# Fitting a nanobody to an acidic, aromatic surface

The site on this NUDIX hydrolase from Alphaproteobacteria mixes aromatic rings with many glutamates, spread over helix, strand and loop. The rings offer surface to bury, but the carboxylates beside them are costly to strip of water. A binder must cover the rings while leaving the acids either solvated or paired.

Target sequence: MLNFSRIRQSGILPFRVQDGELWVLLVTSLETQRWIVPKGRLEPGLTARESAEYEAFEEAGVAGRLETASIGSYRYKKRPEKGGAWCLVRVFPMGVEREFDEYPHAGLRTRKWMPIAEAAKTVDDAELGELILKFGESRGESI

Starting nanobody: DVQLQASGGGSVQAGGSLRLSCVASQNLSGVYPNGWYRQVPGSQRERVALIIPDITKYAGSVEGRFTISRDNAKNSIYLQMNNLKPEDSAVYYCRASYRGHYWGQGTQVTVSS

Predicted starting complex, target first:
Amino acid sequence: MLNFSRIRQSGILPFRVQDGELWVLLVTSLETQRWIVPKGRLEPGLTARESAEYEAFEEAGVAGRLETASIGSYRYKKRPEKGGAWCLVRVFPMGVEREFDEYPHAGLRTRKWMPIAEAAKTVDDAELGELILKFGESRGESI
Amino acid sequence: DVQLQASGGGSVQAGGSLRLSCVASQNLSGVYPNGWYRQVPGSQRERVALIIPDITKYAGSVEGRFTISRDNAKNSIYLQMNNLKPEDSAVYYCRASYRGHYWGQGTQVTVSS
């Protein structure tokens, strides 16, 4: 097959400052329990930012101030049993203002707050790890 | 399947008010009505207001005139639209989250000069 179709997704990097340190929230994927950001396919009729905002609530149970500018994009390849397609994820930072106990994916995904350096090492996708480090640097964190 | 029923549209004169309602037709849990959108023919749908679950956000063009609210007991959201202007004329849609997403049928709002 010579024609590649990338699946376009949008995602959220939820963040908070705790004790003067920048922390981000990661979630596990549903089937393989890999550490990722909340993300999904763009919803028809919504912008990437709007889709990502809903994914933050649906997958991680968080809401807050979604920044206008994305921090960039990262790629990953779906597992072969899922078709093996490439996905391109545009990521928006969200300053978390609320964390909810009840939300659509509660009990289906684990969520965990981590410092920037830990989060970058914990995610399985190398490009996502690089994006997390760049986010931290842009906010004045020593990596 | 979950269906959303949006209602309360109609015709009003500029300066008037309308209240839109959006009710999920299934159960009261697991469905999270959370957004109002509007669309004028030939344009893309635009977000008017958001509520998740208690954080509200508005488009700049409606802030101060429109209020989104939630009734948890009825699993419903509302859009109170005050001081309506002709440019508010559109089909209004509601949206909910439920392990995915759902859109309601639209309700027409027409504001005349």

All structures and outcomes here come from computing and assessing modelled interfaces, not from measurement. Each candidate mutates the incumbent, the best nanobody so far, and is compared with it.

## Candidate 1: V31N

V31N performs on a par with the starting design in silico and is not retained. The CDR1 valine has no consistent partner, whereas asparagine rests against target P104. Meanwhile, binder Y32 loses target Y103 and P104, and binder I55 loses target A63, so gain and losses may cancel.

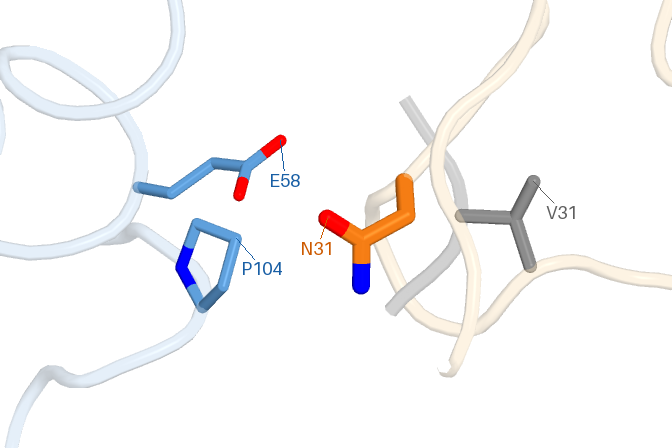
V31N near target E58 and P104, with the old side chain gray, the new one orange and target residues blue. The close-ups each come from a single predicted structure, whose polar contacts are dashed; the text counts only contacts that most of the models share.

## Candidate 2: I52L

I52L underperforms in silico and is discarded. In CDR2, isoleucine touches two target rings, Y54 and F57, but leucine reaches only F57. Since the side chains are isomers, the position of the branch probably matters to the fit.

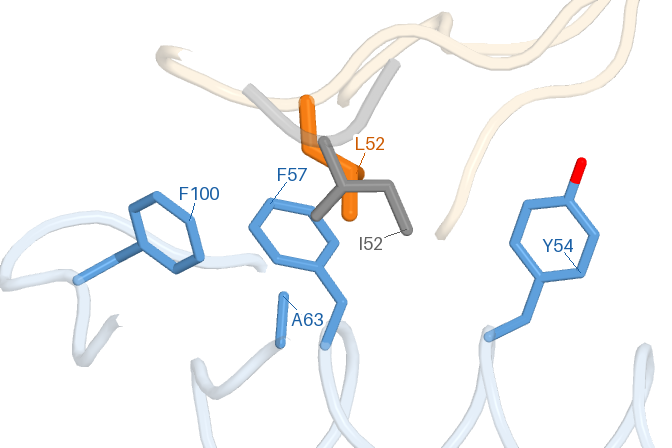
I52L with target Y54, F57, A63 and F100.

## Candidate 3: G100D

G100D is predicted to destabilize the complex and is dropped. The CDR3 glycine grazes target E58. Aspartate finds no lasting partner, and binder I52 loses contact with target Y54. An added carboxylate is plausibly unwelcome so near a glutamate.

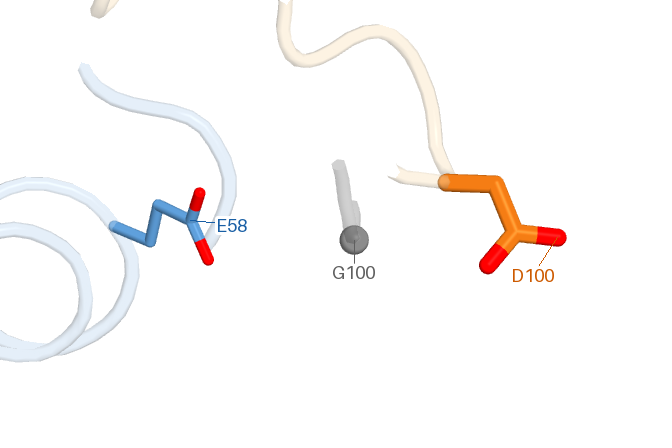
G100D with target E58.

## Candidate 4: G35V, I55P and K57D

Together, G35V, I55P and K57D underperform severely in silico, leaving the incumbent in place. Beforehand, binder G35 brushes target Y54, binder I55 lies against target A63 and R98, and binder K57 forms a salt bridge to target E53 and a hydrogen bond to the target G64 backbone. The variant cannot be placed reliably. Charge reversal facing E53 is a likely liability, though its effect is not isolated.

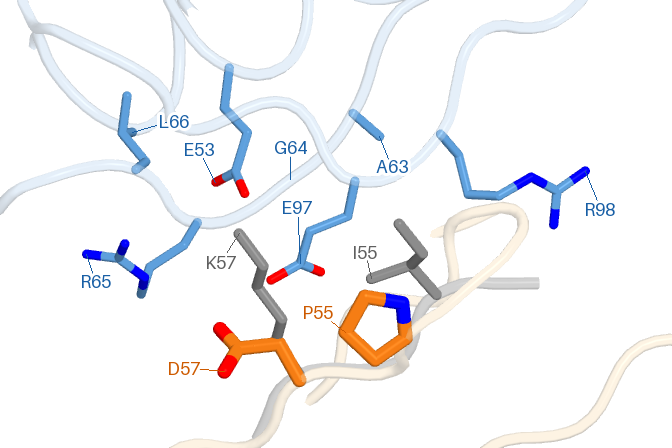
K57D and I55P laid onto the earlier pose, with target residues including E53, A63, G64 and R98.

## Candidate 5: I52L, K57S and S97Q

The combination of I52L, K57S and S97Q is predicted to destabilize the complex greatly and is rejected. No dependable bound structure emerges. The mutations affect the binder's packing against target Y54 and F57, its salt bridge to target E53, and its serine hydrogen bond to target E58. I52L is already unfavorable alone, and losing the lysine may compound the cost.

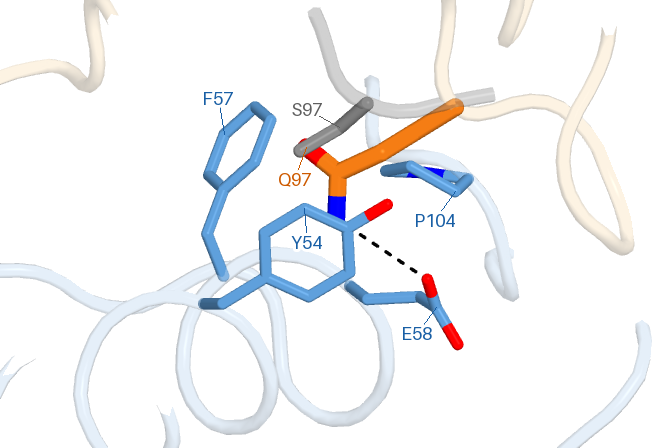
S97Q with target Y54, F57, E58 and P104.

## Candidate 6: Y32T, L50N and I52V

With Y32T, L50N and I52V, the nanobody underperforms in silico, so the incumbent stays. Binder Y32 spans target F57, Y103 and P104, while threonine only skims F57. Asparagine at position 50 gives up leucine's contact with target E53 but adds a hydrogen bond to target Y54. Valine preserves both aromatic contacts of binder I52, although nearby I55 loses target A63. Reduced packing may outweigh the new bond.

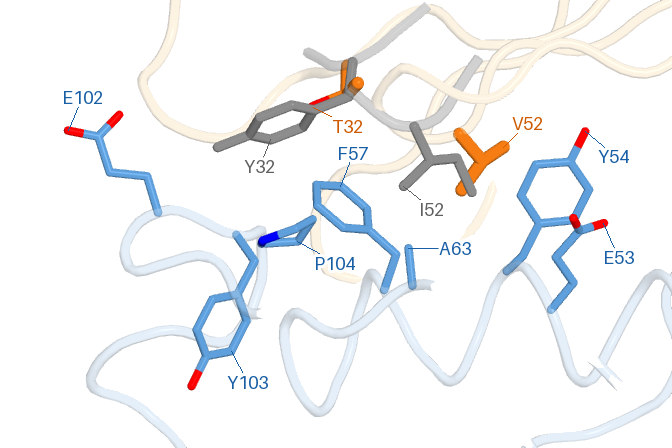
I52V and Y32T with target residues including Y54, F57, Y103 and P104.

## Candidate 7: Y32F and R95S

Pairing Y32F with R95S brings a large predicted destabilization, and neither is kept. Binder R95 forms salt bridges with target E43 and E58 and leans on target Y54. Serine has neither its charge nor its reach, whereas Y32F removes only a hydroxyl. Losing arginine is therefore the likelier cause, but the pair is not separated and its modelled placement is uncertain.

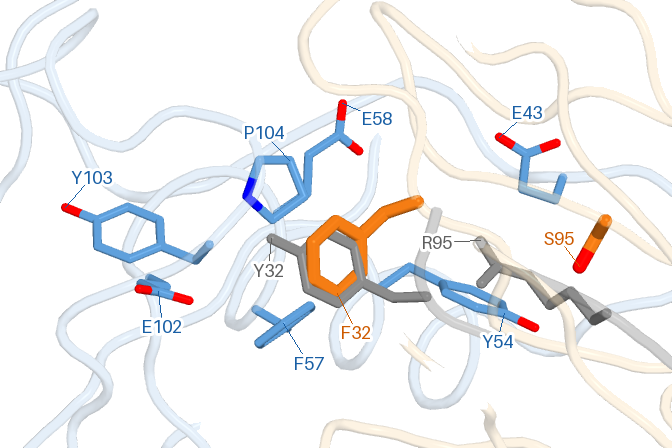
Y32F and R95S with target residues including E43, Y54, F57 and E58.

## Candidate 8: P33A

P33A outperforms the starting design in silico and becomes the incumbent. Proline makes no persistent contact, but alanine settles against target Y54. Binder I52 and I55 both gain target F100, and binder R95 gains target L46. In exchange, binder N34 and I52 leave target Y54, and binder I55 leaves target A63. Releasing proline's backbone constraint may let the nanobody seat itself differently.

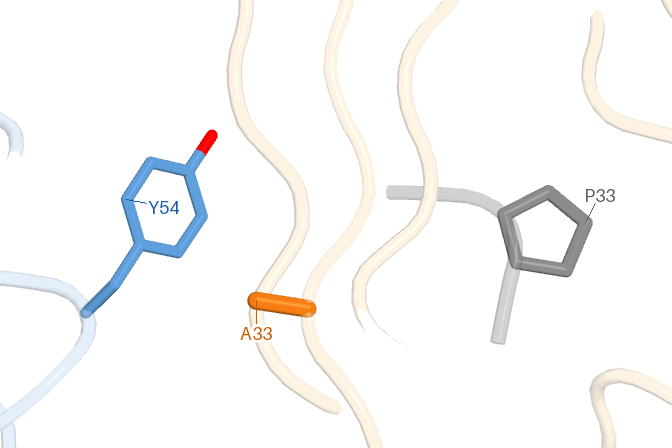
P33A beside target Y54, with the old binder laid onto the new pose.

## Candidate 9: V31N and I55Y

V31N and I55Y are jointly predicted to stabilize the complex, and both carry forward. Asparagine meets target Y103, where valine only brushes target F57 and P104. At position 55, isoleucine contacts target R98 and F100; tyrosine covers target A63, G64, E97 and R98, hydrogen bonding to E97 and the G64 backbone. Elsewhere, binder S97 gains target Y54, and binder R95 loses its salt bridge to target E43.

A broad ring with a polar tip seems suited to these strands. V31N alone is neutral in the starting design, which points toward tyrosine without proving its role in this background.

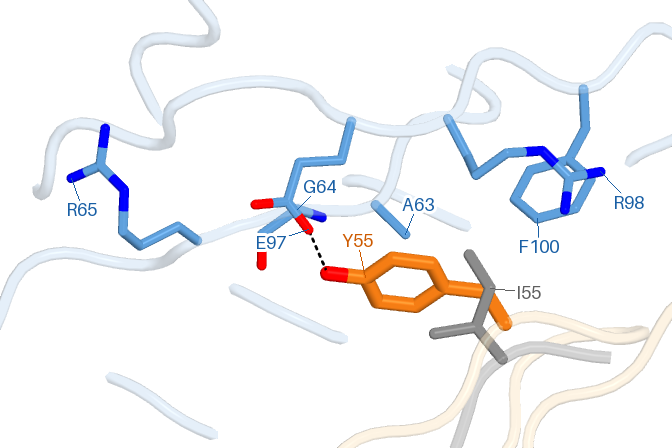
I55Y with target A63, G64, R65, E97, R98 and F100.

## Candidate 10: S97Q

S97Q leaves predicted stability about unchanged and is not adopted. Serine and glutamine each touch target Y54 and hydrogen bond to target E58, so the longer side chain appears to do the same job.

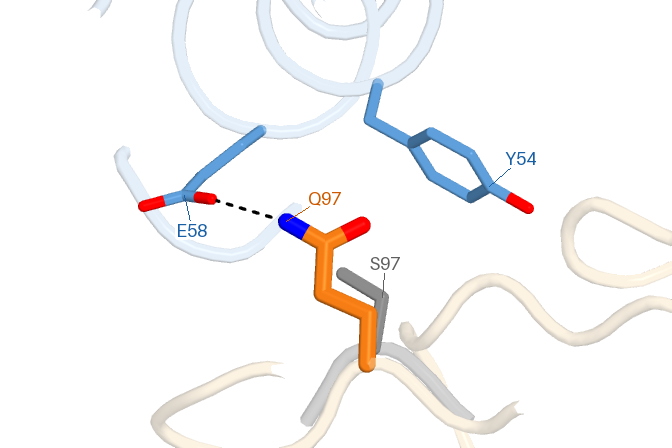
S97Q with target Y54 and E58.

## Candidate 11: P53G, R95Y and S97Q

The candidate bearing P53G, R95Y and S97Q outperforms the incumbent in silico and replaces it. Glycine surrenders proline's contacts with target F57 and F100. Tyrosine keeps arginine's packing against target Y54, but not the hydrogen bond to it or the contact with target L46. Glutamine retains serine's partners and adds a hydrogen bond to the target Y54 backbone.

Binder N31 and A33 both gain target F57, and N31 bonds to the target E102 backbone, while binder Y55 loses its packing against target G64. A closer CDR1 fit may repay the losses, but no single mutation can be credited.

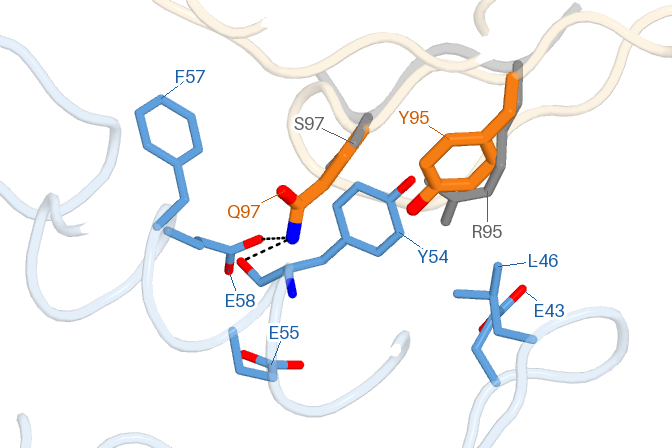
S97Q and R95Y with target E43, L46, Y54, E55, F57 and E58.

## Candidate 12: Y32R, I52V and Y55T

Introducing Y32R, I52V and Y55T is predicted to destabilize the complex sharply, and the incumbent stands. Binder Y32 by now only grazes target F57, but binder I52 rests on target F57 and F100, and binder Y55 makes two hydrogen bonds to the strands. Shortening these last two side chains could remove much support, although no trustworthy structure is available to show it.

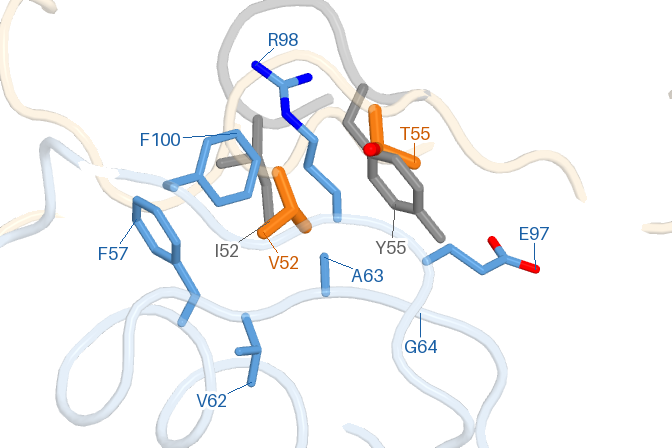
Y55T and I52V laid onto the earlier pose, with target residues including F57, G64, E97 and F100.

## Candidate 13: Y55Q

Y55Q underperforms in silico and is set aside. Glutamine keeps target R98 but loses target A63 and both of tyrosine's hydrogen bonds. CDR1 packing also thins, while binder Y37 gains a hydrogen bond to target E50. A flexible amide apparently cannot stand in for the phenol.

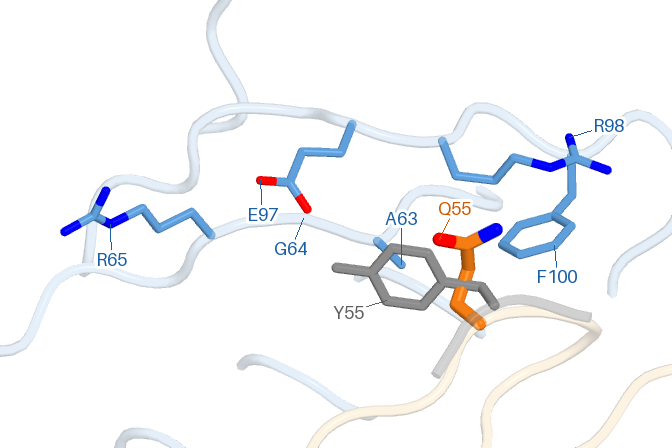
Y55Q with target A63, G64, R65, E97, R98 and F100.

## Candidate 14: Y55S

For Y55S the prediction is a less stable complex, so tyrosine remains. Serine scarcely reaches target R98 and makes neither hydrogen bond. New contacts from binder Y37 and R47 to target E50 do not make up the difference. The hydroxyl probably needs the ring to carry it to its partners.

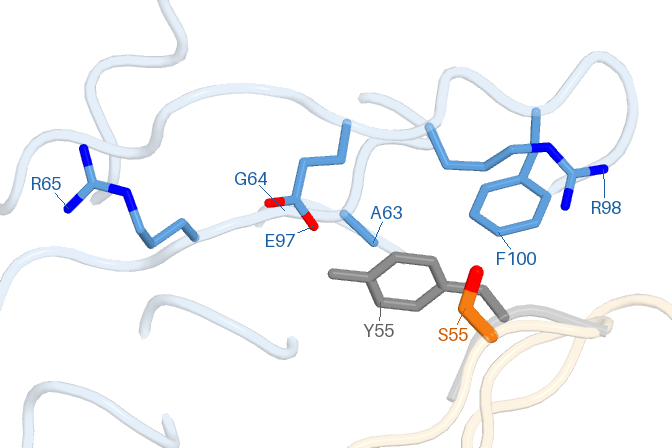
Y55S with target A63, G64, R65, E97, R98 and F100.

## Candidate 15: N31V, K57R and Y95R

As a set, N31V, K57R and Y95R underperform in silico and are not retained. Valine adds target F100 but loses the hydrogen bond to the target E102 backbone. Arginine at position 57 exchanges lysine's bonds to target E53 and G64 for a salt bridge to target E97, close to the like charge of target R65. Binder R95 recovers target L46 and a hydrogen bond to target Y54, while binder R47 loses its own bond to that tyrosine. Lost polar bonds and repulsion may both contribute.

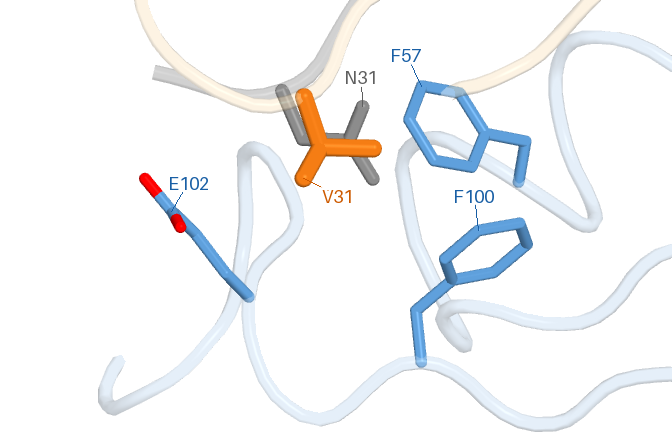
N31V with target F57, F100 and E102.

## Candidate 16: G30I, I52G and D54K

G30I, I52G and D54K together underperform by a wide margin in silico and are discarded. Isoleucine adds bulk where binder G30 skims target E102, glycine removes the side chain covering target F57 and F100, and lysine reverses the charge paired with target R98. Each is a plausible liability, but the variant has no reliable modelled placement and their shares are unknown.

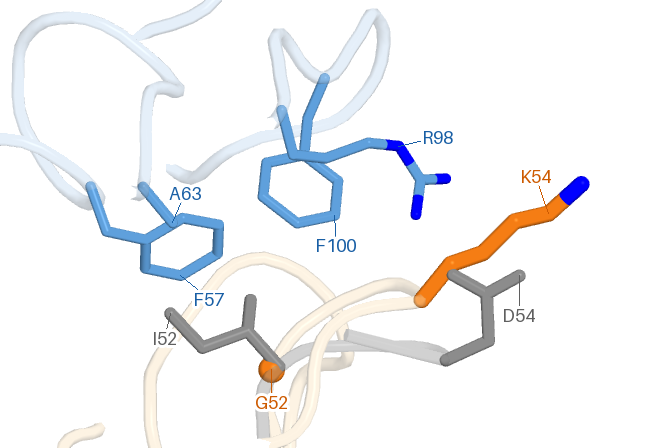
I52G and D54K laid onto the earlier pose, with target F57, A63, R98 and F100.

## The final design and what the site favors

Candidate 11 is the best overall and far outperforms the starting nanobody in silico. It carries V31N, P33A, P53G, I55Y, R95Y and S97Q.

Final sequence: DVQLQASGGGSVQAGGSLRLSCVASQNLSGNYANGWYRQVPGSQRERVALIIGDYTKYAGSVEGRFTISRDNAKNSIYLQMNNLKPEDSAVYYCYAQYRGHYWGQGTQVTVSS

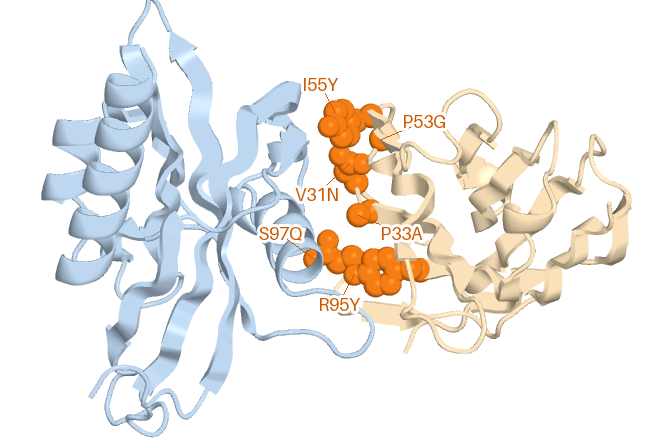
The final complex, with the target pale blue, the binder pale orange and side chains that differ from the start as orange spheres.

The predictions favor close coverage of the target rings Y54, F57 and F100. On the binder, this means alanine rather than proline at 33 and isoleucine at 52, supported by L50 and Y95. Binder position 55 favors tyrosine over glutamine or serine, apparently because it both packs and hydrogen bonds along the strands. Framework residues Y37 and W103 cover target L46.

Around this core, the models favor complementary charges: binder R47 and K57 opposite target E53, and binder D54 opposite target R98. Amides at binder positions 31 and 97 bond to the target backbone, though neither helps when introduced alone. The predictions argue against leucine at binder position 52, smaller polar residues at 55 and aspartate at 100. On the weaker evidence of combined mutations, they also disfavor reversing the binder's charges at 54 and 57.